Researcher: The target is a bacterial Phage-Barnase-EndoU-ColicinE5/D-RelE like nuclease 2 domain-containing protein.

Target sequence: MITLFPCPYLQREVILTLEREQHITERHPDLLPQYKQYLAETLLKPLLMRRSRRANNALLFSRWFDEIRRGHYVVISVITDTVPNIHPWIITAHLSRRMSKGDIIWQRL

Starting antibody Fv, numbered sequentially along each chain: VH: QVQLVQSGAEVKKPGASVKVSCKAFGYTFTDHNVHWVRQAPGQGLEWVGWIHPKYGVTNYAQKFQGRVTMTRDTSISTAYMELSRLRSDDTAVYYCARPNRRYLGLDIWGQGTMVTVSS VL: DIQMTQSPSSVSASVGDRVTIACRASESVQSRLNWYQQRPGKAPQLLIFWASSLYSGVPSRFSGSGSGTDFTLTINSLQPEDFATYYCQQDVIPPYTFGGGTKLEIK

Here is the predicted structure of the unmutated complex.
Amino acid sequence: MITLFPCPYLQREVILTLEREQHITERHPDLLPQYKQYLAETLLKPLLMRRSRRANNALLFSRWFDEIRRGHYVVISVITDTVPNIHPWIITAHLSRRMSKGDIIWQRL
Amino acid sequence: QVQLVQSGAEVKKPGASVKVSCKAFGYTFTDHNVHWVRQAPGQGLEWVGWIHPKYGVTNYAQKFQGRVTMTRDTSISTAYMELSRLRSDDTAVYYCARPNRRYLGLDIWGQGTMVTVSS
Amino acid sequence: DIQMTQSPSSVSASVGDRVTIACRASESVQSRLNWYQQRPGKAPQLLIFWASSLYSGVPSRFSGSGSGTDFTLTINSLQPEDFATYYCQQDVIPPYTFGGGTKLEIK
């Protein structure tokens, strides 16, 4: 089973595999399974996109939600494809109270 | 048979606004972003922004932020770009273009709309 | 913003020649580089995506290479219809900037 999330900024759908969802649930139980809908909202209309410093083909999508544990960013790491016909996919996601500095690609004003 | 058809040429005075339309044929309009790219006479291509027709999400080049508005009407498969407070250096051909779903290259282009801004 | 610099700005060549056009990005765009052809009075047309993949229907005399910051478009054995302006474009981060163009003229 895979979940497809629309991502206008990548102009494609982003895949969350069952294995990746289970991984995130195990590593970040404060995010999944209860806040899965916020992954969708973050990819649809992110506040901030950054280039990952750890993986050359990874982008970070961030959005703030007041309603998540009295305010957190949802931060999603997406591997972009380097091969034709491969959808981008979520490698991990987590909650953060702080916006990380870094290689900002784009920020909603 | 896939094509984008744009509205006709426009002549405007400085300070006015212009709204260019882009009608999609032969594909599912809501499956692809619509990009807008302009080209001043004798000059290169300049990316203006995109709209996602299904969700209405937009992204604009910083240069146009505050002056450009991109909209769509999904019932007639038409995207729009409105540019306000026109200046003479906004004189250009304005293209709409569609990216592929698997790669971001703009594989279908409209015929272009000449917008002339003159005093 | 990522600046895209094309060179040369123009080149004169004859039918049958081999032409190479360069495109340089101000920072890495990985392989996210497109090439377009624009004939006079026409809209641009996609030639190459992902630096080296030919768009459907593009003749095999066109080829692209490069990754990171340095890219080339090569046209082997120029044909009369190849005299046009060529643009590179990065699609890794917005704004999706174009190079300044290279005009290929008949000698």

Modeller: All the structures and binding outcomes here are computed estimates, and none has been measured.

Researcher: The first step is VL R32L, in CDR-L1, where the arginine sits close to another positive charge, target R12. Does the mutation leave binding unchanged?

Modeller: No, predicted binding goes down sharply, and the variant has no reliable pose. Removing a like charge looks attractive, but the arginine may supply something that outweighs the repulsion.

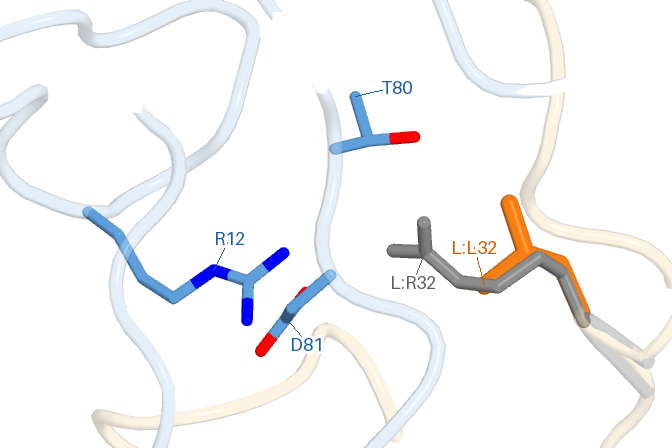
VL R32L laid onto the earlier pose, with the old side chain in gray, the new one in orange and target R12, T80 and D81 in blue. Only one of the repeated predictions is pictured each time, with dashes for its possible hydrogen bonds; some don't hold up in repeat predictions, and the text doesn't count them.

Researcher: VL W50, in CDR-L2, rests against target P84. Will W50L let the binder engage the target more strongly?

Modeller: No, less strongly, according to the prediction. The new contacts are uncertain, but aromatic rings stack well on proline, and leucine probably cannot replace that broad face.

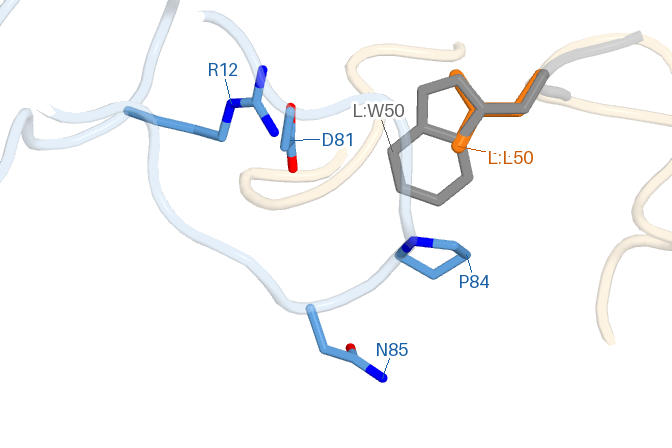
VL W50L laid onto the earlier pose, beside target R12, D81, P84 and N85.

Researcher: VH P99, in CDR-H3, touches target Q11. Does P99E reduce the binder's affinity for the target?

Modeller: Yes, it greatly reduces the predicted affinity. There is no dependable pose to inspect, but glutamate may both loosen the loop and bring a charge into a tight space.

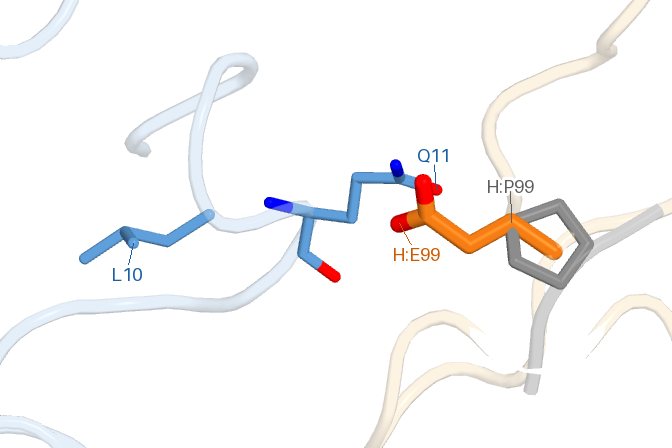
VH P99E superimposed on the earlier pose, with target L10 and Q11.

Researcher: VL I93, in CDR-L3, lies against target I105. Does the conservative I93V leave binding unchanged?

Modeller: No, computed binding goes down, and the binder's placement becomes uncertain. Valine is one carbon smaller and may fill this hydrophobic contact less well.

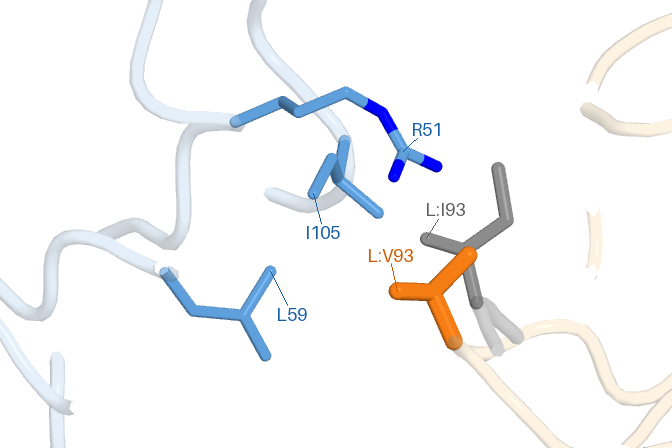
VL I93V with target R51, L59 and I105.

Researcher: Back at VL R32, beside target R12, will R32K let the binder engage more strongly?

Modeller: No, far less strongly in the model, again without a trustworthy pose. Lysine keeps the charge and leucine removes it, yet both lose, which suggests that arginine's reach or hydrogen-bonding geometry matters. The contacts don't settle why. The starting design remains the best design so far.

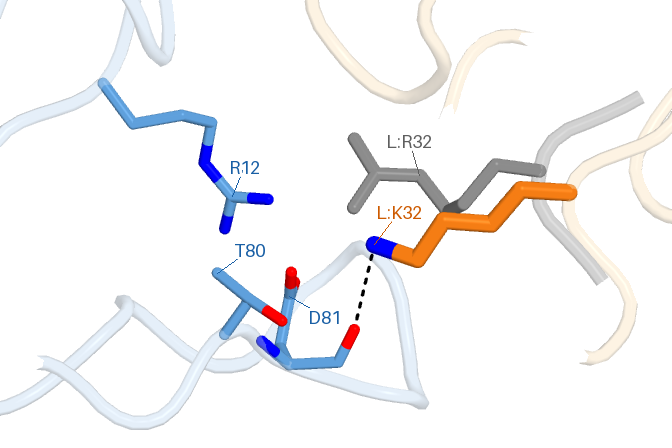
VL R32K with target R12, T80 and D81.

Researcher: VH L104, in CDR-H3, contacts target Q11. Does L104T reduce affinity?

Modeller: No, it raises the predicted affinity. Threonine touches both Q11 and R12 of the target, and elsewhere VH N59 gains a hydrogen bond to target W106. A small polar side chain probably suits these polar neighbours better than leucine does. L104T is carried forward into the best design so far.

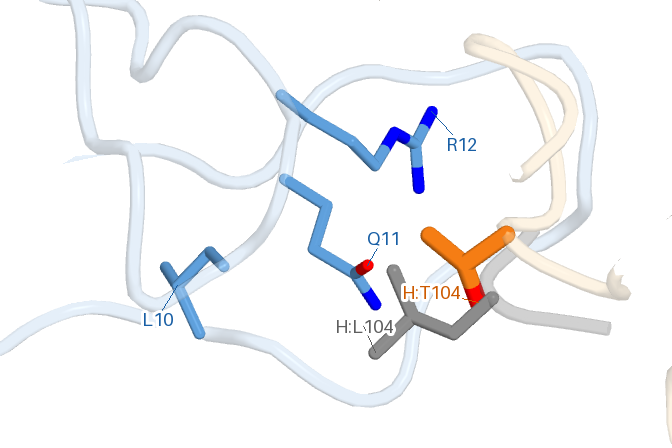
VH L104T with target L10, Q11 and R12.

Researcher: In that design, VL Q30 of CDR-L1 hydrogen-bonds to the backbone of target N56 and leans on target D81. Does Q30Y leave binding unchanged?

Modeller: No, predicted binding falls steeply. The variant cannot be placed with confidence, but a rigid aromatic ring may not fit where the slender, flexible glutamine does.

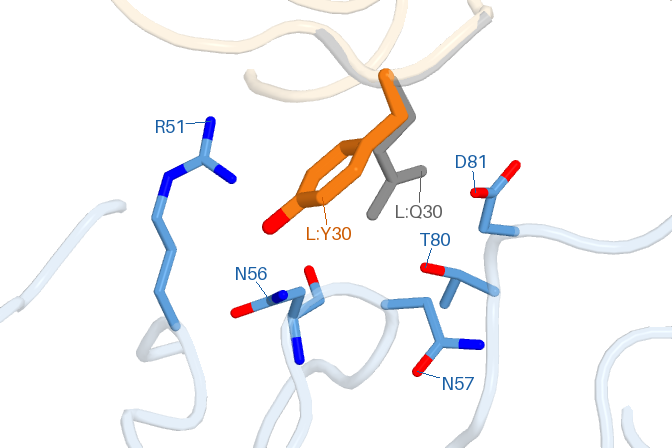
VL Q30Y laid onto the earlier pose, among target R51, N56, N57, T80 and D81.

Researcher: VH N33, in CDR-H1, hydrogen-bonds to the backbone of target P8. Will N33I let the binder engage more strongly?

Modeller: No, it is expected to engage less strongly. Isoleucine touches target P8 and Q11, but its side chain cannot make the hydrogen bond, and VH P99 loses its contact with Q11. The new packing apparently doesn't repay those losses.

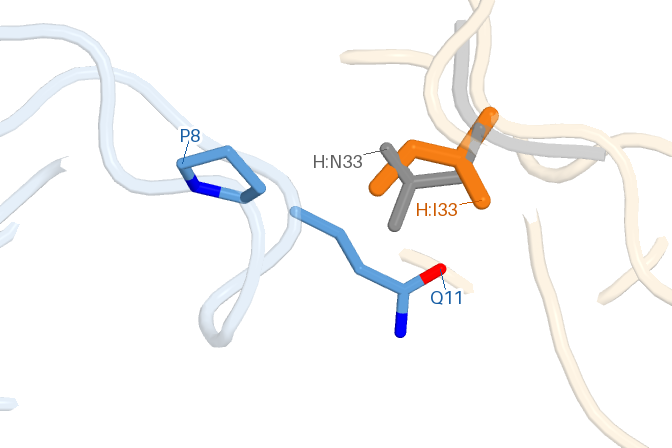
VH N33I with target P8 and Q11.

Researcher: VL W50 now covers target T82, V83 and P84. Does W50A reduce affinity?

Modeller: Yes, it reduces the computed affinity. Of those three, alanine reaches only P84. Together with the leucine result, this suggests that the target loop favors a large, flat side chain.

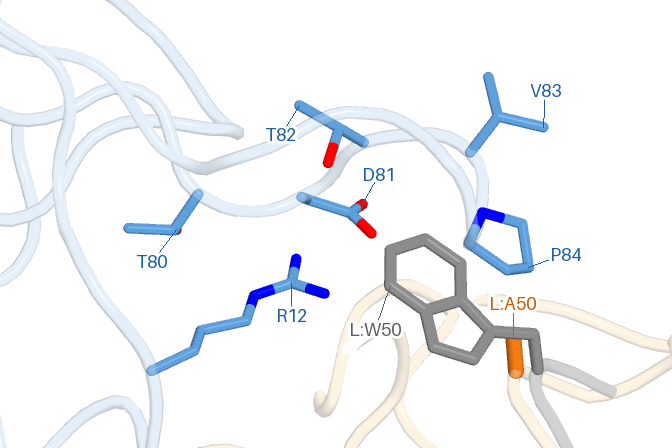
VL W50A with target R12, T80, D81, T82, V83 and P84.

Researcher: VH N59, in CDR-H2, touches target Y9 and hydrogen-bonds to target W106. Does N59R leave binding unchanged?

Modeller: No, modelled binding goes down a long way, leaving no credible pose. A long, charged side chain may be hard to accommodate beside these aromatic residues.

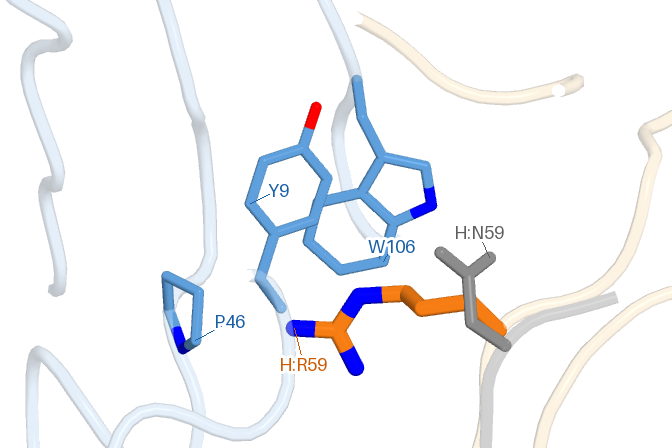
VH N59R with target Y9, P46 and W106.

Researcher: At the same site, next to target Y9 and W106, will VH N59W let the binder engage more strongly?

Modeller: No, about as strongly, by prediction. Tryptophan lies against W106, giving up the hydrogen bond and the Y9 contact, while VH N33 gains packing with target Q11 and VH R102 with target N85. The gains and losses may cancel, so bulk alone seems not to be arginine's problem. The best design so far keeps asparagine.

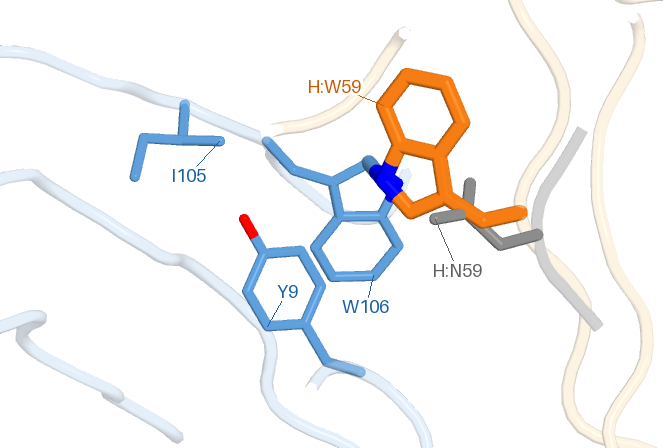
VH N59W with target Y9, I105 and W106.

Researcher: VL I93 now contacts both L59 and I105 of the target. Does I93D reduce affinity?

Modeller: Yes, predicted affinity drops severely, and the pose is unreliable. Burying a carboxylate against hydrophobic residues is probably costly. Since valine also loses, the site seems to need both hydrophobicity and enough size.

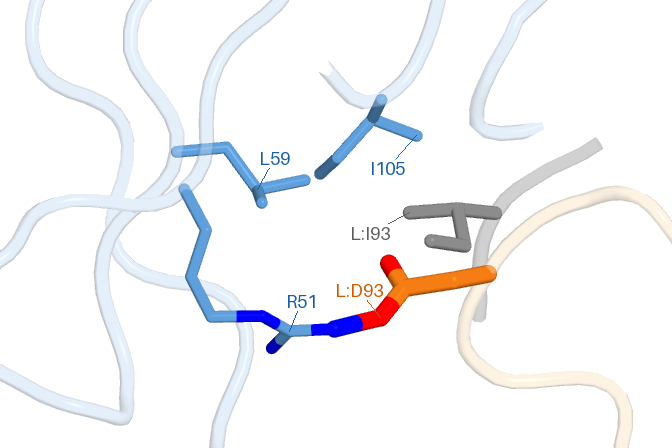
VL I93D with target R51, L59 and I105.

Researcher: VH H52, in CDR-H2, sits against target P8. Does H52M leave binding unchanged?

Modeller: No, computed binding goes down sharply. Methionine's contacts can't be read with confidence, but a flexible chain may be a poor substitute for a ring against proline.

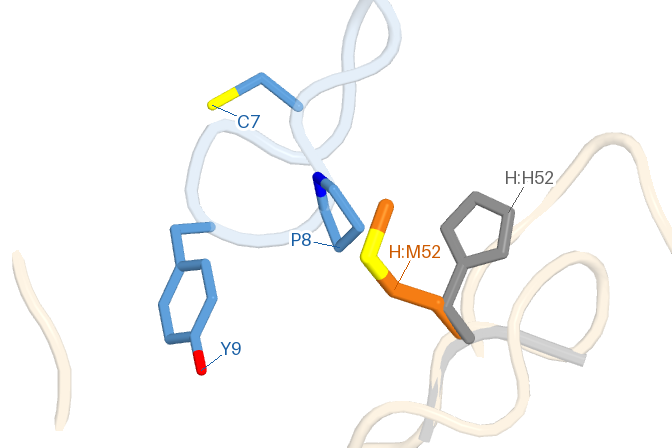
VH H52M superimposed on the earlier pose, with target C7, P8 and Y9.

Researcher: Will VH H52Y, at that same contact with target P8, let the binder engage more strongly?

Modeller: Yes, more strongly in the prediction. Tyrosine keeps P8 and also reaches target P6 and L44, though VH Y55 loses its contact with P6. Unlike methionine, it preserves a flat ring, and its larger surface probably covers this nonpolar patch better. H52Y joins L104T in the best design so far.

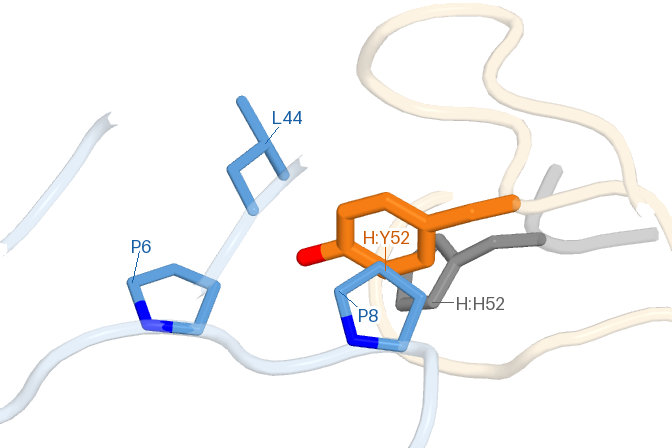
VH H52Y with target P6, P8 and L44.

Researcher: VL S53, in CDR-L2, only grazes target P84. Does S53M reduce affinity?

Modeller: No, it leaves predicted affinity about as it is. Methionine also just brushes P84. Elsewhere VH Y103 gains contact with that proline, and VL Q30 loses its hydrogen bond to the backbone of target N56. The position may be too peripheral to matter much, and serine stays.

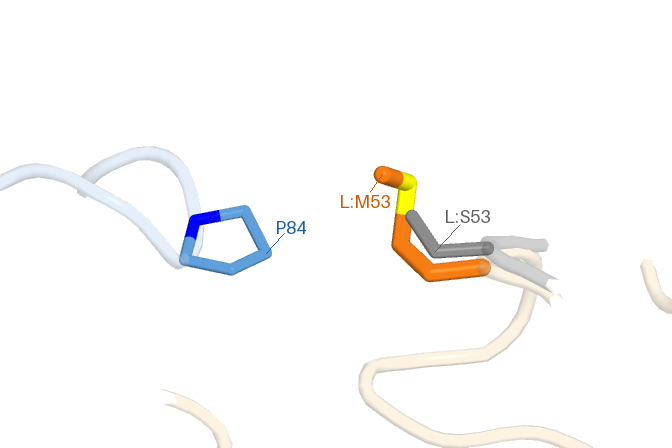
VL S53M with target P84.

Researcher: VL V92, in CDR-L3, makes only glancing contact with target Y9, L10 and L59. Does V92L leave binding unchanged?

Modeller: No, predicted binding goes up greatly. Leucine settles against target L59, and VL Q30 trades its hydrogen bond to the backbone of target N56 for one to the backbone of target D81. The longer side chain likely fills a hydrophobic gap that valine leaves open. V92L is kept.

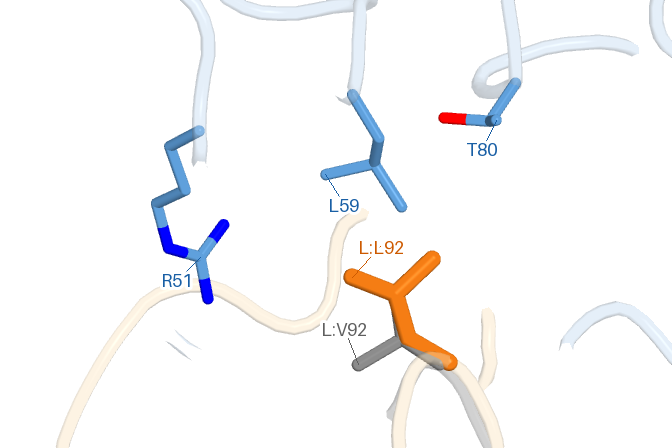
VL V92L with target R51, L59 and T80.

Researcher: Which design ranks best overall?

Modeller: The one combining VH L104T, VH H52Y and VL V92L. It is predicted to bind far better than the starting design, and its interface is modelled with confidence.

Its sequence: VH: QVQLVQSGAEVKKPGASVKVSCKAFGYTFTDHNVHWVRQAPGQGLEWVGWIYPKYGVTNYAQKFQGRVTMTRDTSISTAYMELSRLRSDDTAVYYCARPNRRYTGLDIWGQGTMVTVSS VL: DIQMTQSPSSVSASVGDRVTIACRASESVQSRLNWYQQRPGKAPQLLIFWASSLYSGVPSRFSGSGSGTDFTLTINSLQPEDFATYYCQQDLIPPYTFGGGTKLEIK

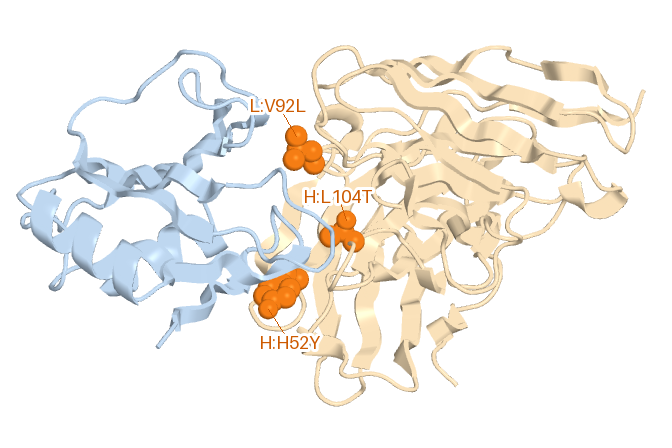
The whole final complex, with the target in pale blue, the binder in pale orange and the side chains of VH Y52, VH T104 and VL L92 as orange spheres.

Researcher: What does this target want from a binder?

Modeller: The predictions favor aromatic rings against its prolines. VH W50 and Y52 meet target P8, with Y52 extending to target P6 and L44, while VL W50 covers the target loop from T82 to P84. They also favor hydrophobic CDR-L3 side chains with enough reach, VL L92 against target L59 and VL I93 against target I105. Valine ranks lower at both positions.

Around target Q11 and R12, they favor compact residues, VH P99 and the polar VH T104. Hydrogen bonds link VH H35 to target Q11, VH N33 and VL Y96 to the target backbone at P8 and Y9 respectively, and VL Q30 to target T80 and D81. Salt bridges join VH R101 to target E13 and VL E27 to target R51, though no step tests them.

The predictions argue against introducing charge at VH 59, VH 99 or VL 93, removing the rings at VH 52 or VL 50, and trading the amides of VH N33 or VL Q30 for more hydrophobic side chains. They also favor keeping VL R32, despite the like charge beside it.